Client: Which surface does this nanobody cover on the Arm DNA-binding domain-containing protein from Xanthomonas cassavae?

The target sequence is: MGLITDAKARSLSPGGQAVPHGVITGLTLHPSPSQKGQGKWVLRYVSPATGKRRNAGLGAYPEVGIALAGKLAREMREQIAGGQDPLEVKAADHAKPKTPTFQEAAELLHAELRKL

The starting nanobody is: QVQLQESGGGLVQAGGSLRLSCTASGRTSSILEMGWFRQAPGKEREFVATVMMSADTTDYADSVKGRFTISRDNAKNTVYLQMNSLKPEDTAVYYCAAELSYDFTDDDEFRYWGQGTQVTVSS

Consultant: It covers a face of strands carrying target H30, K40, V42, R44 and R53 through G57, plus the loop at Q17 and A18. Basic side chains surround a small nonpolar patch there. Numbering runs sequentially along each chain, without an antibody scheme. All structures and binding effects here come from computation rather than experiment.

Client: What does E99Q/Y102D in the binder's CDR3 do?

Consultant: This mutant ranks higher than the start and becomes the best design so far. Binder E99 only grazes target N55, whereas Q99 hydrogen-bonds to it. Binder Y102 rests against target K40, and D102 forms a salt bridge with that lysine instead. Both changes make chemical sense, but they arrive together, so neither can take the credit alone.

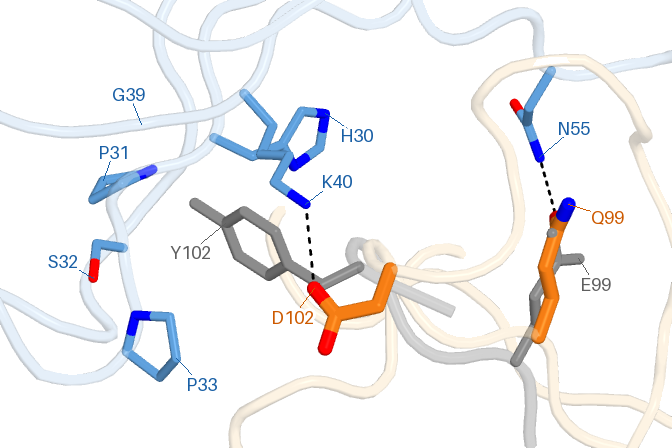
E99Q/Y102D near target N55 and K40, with old side chains gray, new ones orange and target residues blue. Here and below, any dashes link polar atoms that lie close in one sampled model; some don't hold up in repeat predictions, and the text doesn't count them.

Client: What about adding E109Q, also in CDR3?

Consultant: It is predicted to be advantageous and is carried forward. Binder E109 has no lasting contact, while Q109 brushes target R54 as the binder repositions. So light a touch hardly explains the gain, but it suggests that even this basic surface does not reward every negative charge.

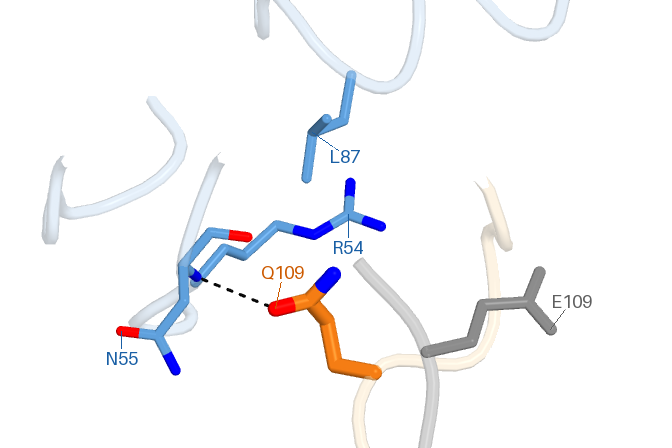
E109Q with target R54, N55 and L87.

Client: And E33W in CDR1?

Consultant: The calculation strongly disfavors it. Binder E33 makes a salt bridge with target R44 and a hydrogen bond to N55; with tryptophan, no reliable binding arrangement emerges. A bulky, uncharged ring probably cannot serve both polar partners as the carboxylate does.

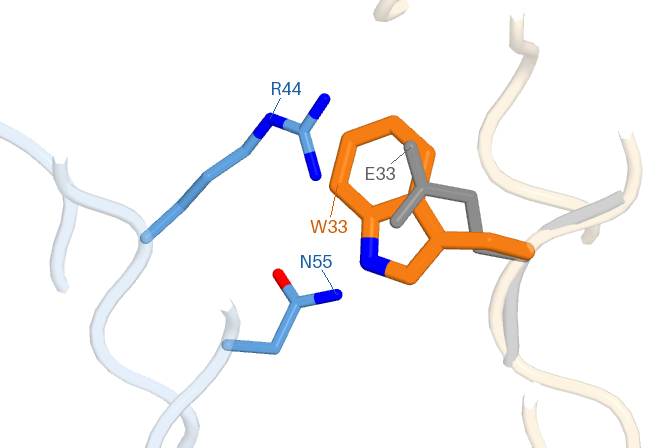
E33W laid onto the earlier pose, with target R44 and N55.

Client: How does L32Q fare next door?

Consultant: It ranks far lower than the best design so far. Binder L32 nestles against target H30, V42 and N55, and the mutant's placement is uncertain. Glutamine is similar in size, so the likely problem is a polar amide where a hydrophobic side chain fits.

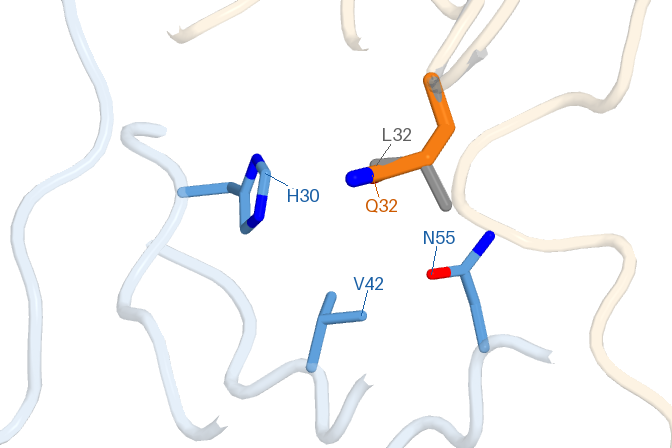
L32Q laid onto the earlier pose, with target H30, V42 and N55.

Client: What happens with F104Y in CDR3?

Consultant: This is computed to be highly unfavorable. Binder F104 lies against target V42 and G57; tyrosine keeps only the G57 contact, and the binder shifts. Glycine lets a ring approach the backbone closely, and such a snug fit may leave no room for a hydroxyl.

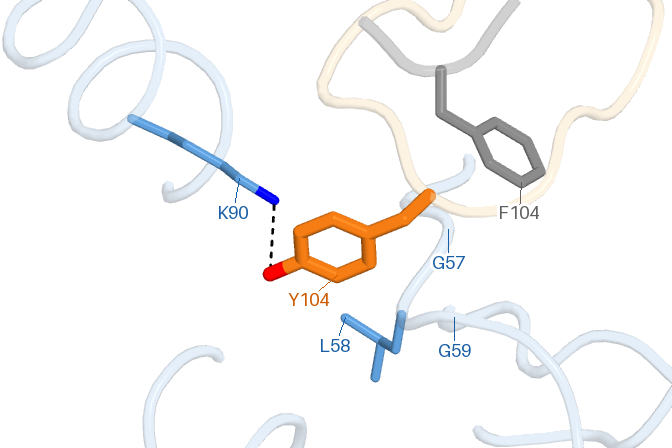
F104Y near target G57, L58, G59 and K90, with the old binder laid onto the new pose.

Client: And T105G, one residue along?

Consultant: It ranks lower. Neither threonine nor glycine at binder position 105 keeps a steady hold on the target, so contacts do not explain the result. The binder does move, perhaps because glycine loosens the loop beside F104.

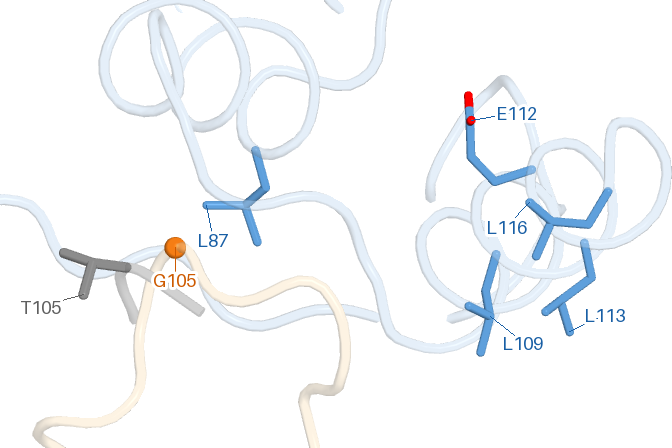
T105G with target L87, L109, E112, L113 and L116.

Client: What does T57S do in CDR2?

Consultant: The mutation is predicted to be very damaging. Binder T57 leans on target R44, and with serine the complex cannot be placed reliably. Serine keeps the hydroxyl but lacks the methyl group, which may support the arginine or hold the loop's shape.

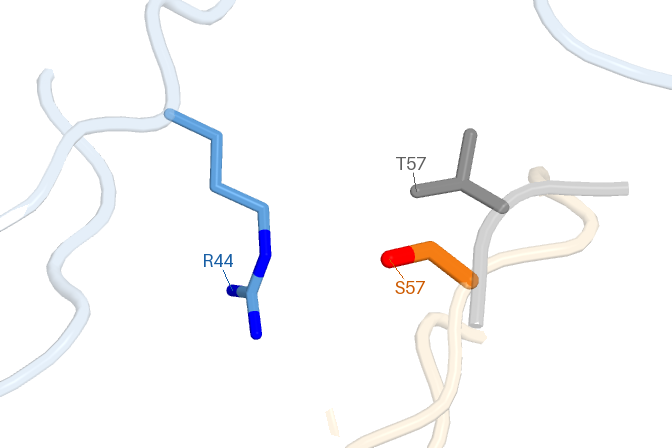
T57S with target R44.

Client: Back in CDR3, how about Q99T?

Consultant: It ranks much lower. Binder Q99 hydrogen-bonds to target N55, whereas the threonine mutant has no well-defined position on the target. Threonine is polar too, but probably too short to reach, since glutamate and glutamine both extend as far as N55.

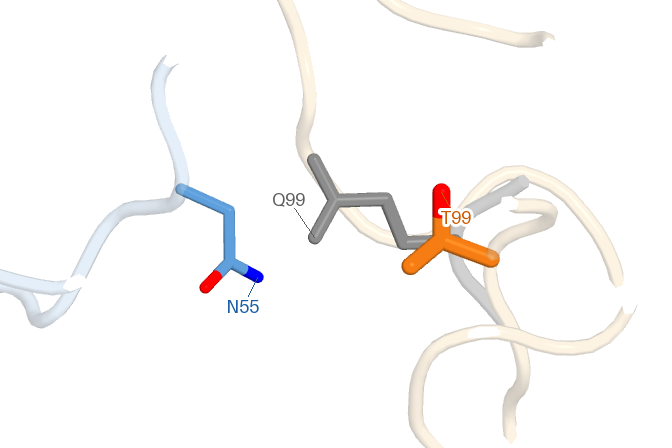
Q99T with target N55.

Client: What is the outcome for D56S in CDR2?

Consultant: The calculation disfavors it. Binder D56 just skims target Q17; serine loses even that, and the binder shifts. Such a faint contact explains little, though the aspartate might help shape the turn or complement the target's positive charge from a distance.

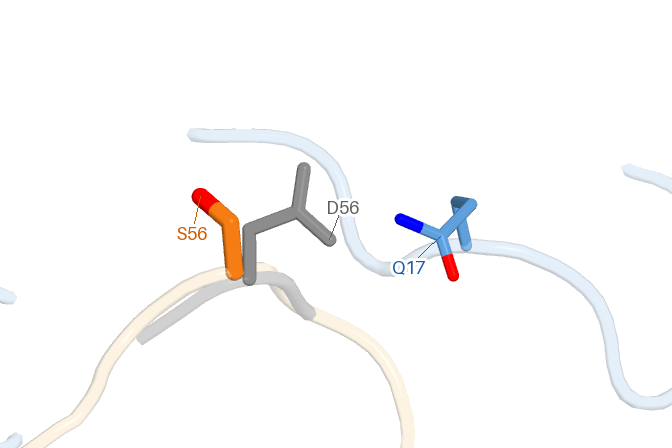
D56S with target Q17.

Client: What about F104S?

Consultant: This mutant falls far down the ranking. The binder's ring contacts with target V42 and G57 disappear, and serine makes no lasting replacement. In the shifted complex, binder D106 gains a salt bridge to target K90, which apparently cannot make up for the lost nonpolar contact.

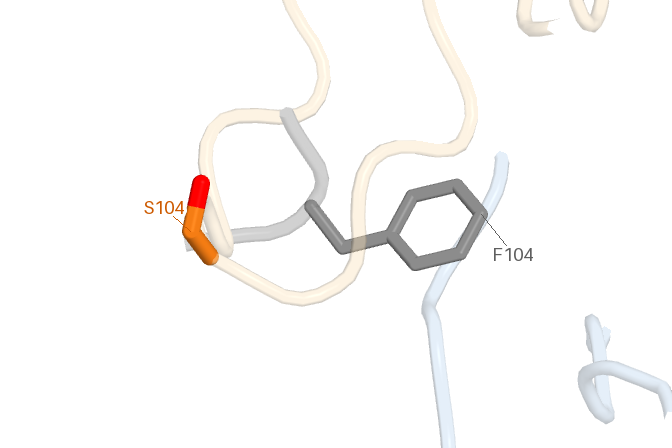
F104S, with the old binder laid onto the new pose and no target residue close enough to draw.

Client: And D59T in CDR2?

Consultant: It is computed to be strongly unfavorable. Binder D59 sits against target R53 and forms a salt bridge with it. Threonine instead hydrogen-bonds to target R44 as the binder moves. A neutral hydroxyl seems a poor exchange for this charge pair.

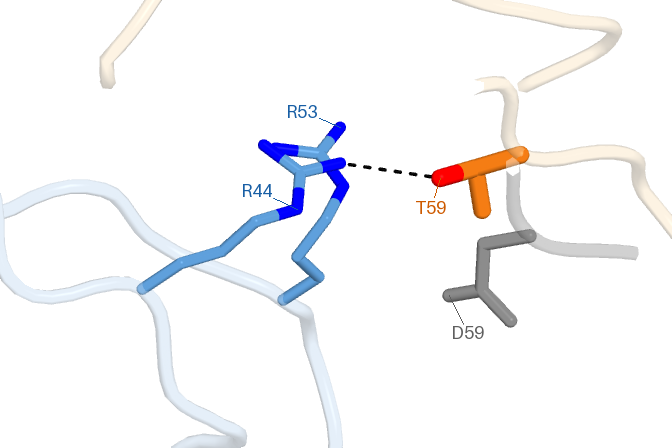
D59T with target R44 and R53.

Client: How does L32S compare with the best design so far?

Consultant: It ranks far lower. Binder L32's contacts with target H30, V42 and N55 give way to a hydrogen bond from serine to the backbone of target A18, and the nanobody sits in a different orientation. As with glutamine, losing the hydrophobic side chain appears to unseat it.

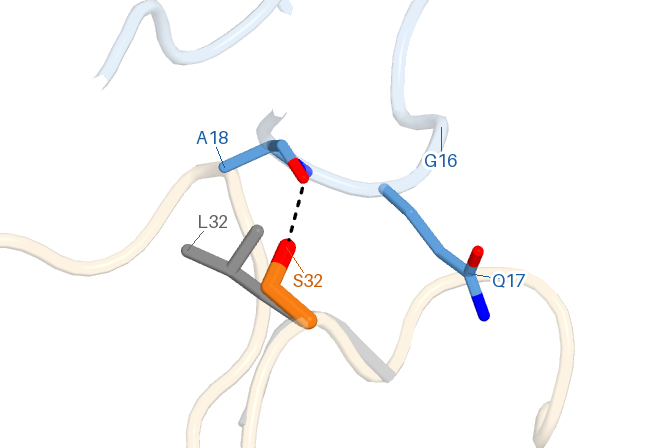
L32S near target G16, Q17 and A18, with the old binder laid onto the new pose.

Client: What does S54G do in CDR2?

Consultant: It is predicted to be highly damaging. Serine and glycine at binder position 54 both make a backbone-to-backbone hydrogen bond with target A18, and the shifted mutant even adds one from binder D56 to target Q17. The contacts leave the loss unexplained; extra loop flexibility is one possibility.

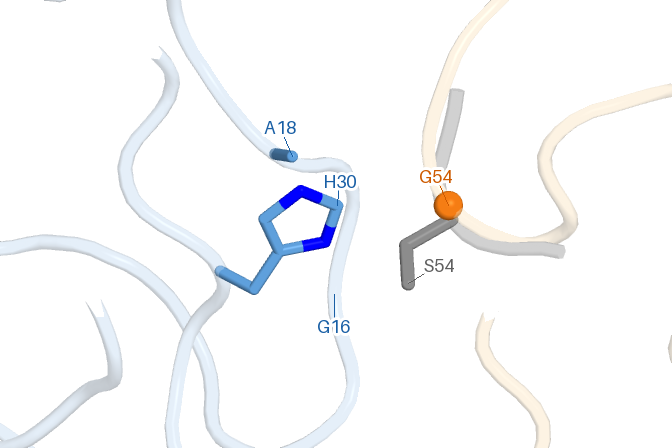
S54G with target G16, A18 and H30.

Client: And L32G in CDR1?

Consultant: This is heavily disfavored by the calculation. Glycine has no side chain to replace binder L32 against target H30, V42 and N55, and no dependable arrangement is found. Together, the glutamine, serine and glycine mutants suggest this spot needs nonpolar bulk.

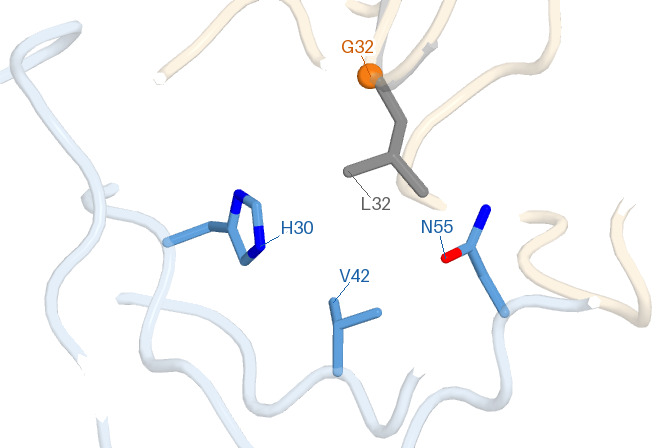
L32G laid onto the earlier pose, with target H30, V42 and N55.

Client: What happens with D106S in CDR3?

Consultant: It is computed to be favorable and becomes the best design so far. Binder D106 has no persistent contact. After a shift, S106 makes a backbone hydrogen bond to target R54 and settles against helix residues L87 and E88. Removing a negative charge near target E88 plausibly lets the loop approach.

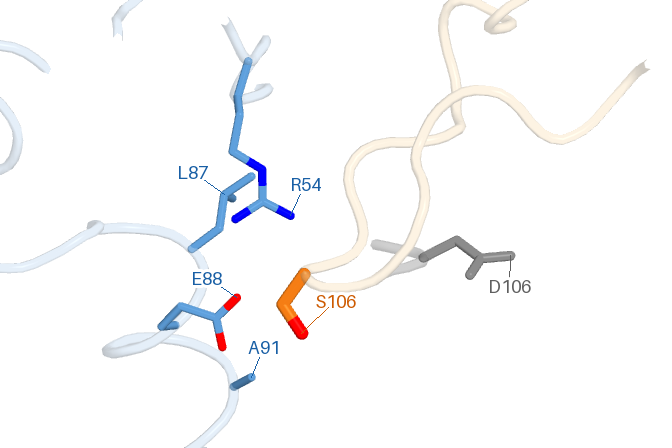
D106S near target R54, L87, E88 and A91, with the old binder laid onto the new pose.

Client: And F104G on that background?

Consultant: It ranks far lower. Binder F104 now covers target V42, N55, A56 and G57, and glycine keeps none of these contacts. Binder M52 gains contact with target N55, but the hydrogen bonds from binder S106 to target R54 and from binder Q109 to the N55 backbone vanish. The ring seems to anchor the surrounding loop as well.

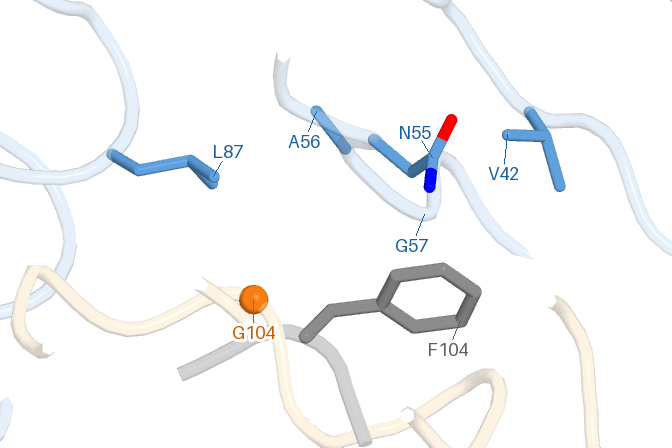
F104G with target V42, N55, A56, G57 and L87.

Client: Which design is best overall?

Consultant: The one carrying E99Q/Y102D/D106S/E109Q, all in CDR3. It ranks far higher than the start, and its interface is predicted with confidence.

Its sequence is: QVQLQESGGGLVQAGGSLRLSCTASGRTSSILEMGWFRQAPGKEREFVATVMMSADTTDYADSVKGRFTISRDNAKNTVYLQMNSLKPEDTAVYYCAAQLSDDFTSDDQFRYWGQGTQVTVSS

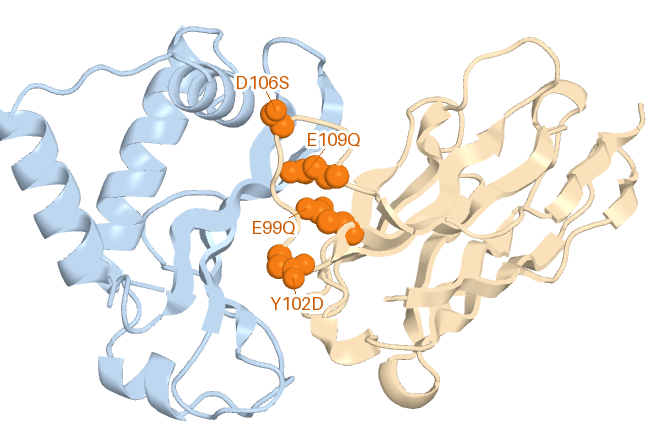
The whole final complex, with the target pale blue, the binder pale orange and side chains that differ from the start as orange spheres.

Client: So what does this target want from a binder?

Consultant: The predictions favor two hydrophobic anchors around target V42: leucine at binder position 32 and phenylalanine at 104, where even tyrosine fares badly. They favor carboxylates at binder 33 and 59, paired with target R44 and R53, and threonine at 57 against R44. Target N55 suits a long polar partner such as binder Q99, while binder Q109 bonds to its backbone.

Beside the target's helix, a small neutral serine at binder 106 is preferred to aspartate. Acidity therefore seems most useful where it has a definite partner; even binder D102's bridge to target K40 is not a steady feature of the final model.

The calculations argue against shrinking the anchors or making them polar, replacing the paired acids, or shortening binder Q99. They also favor keeping binder S54, D56 and T105, whose side chains show little contact but may hold the loops in shape.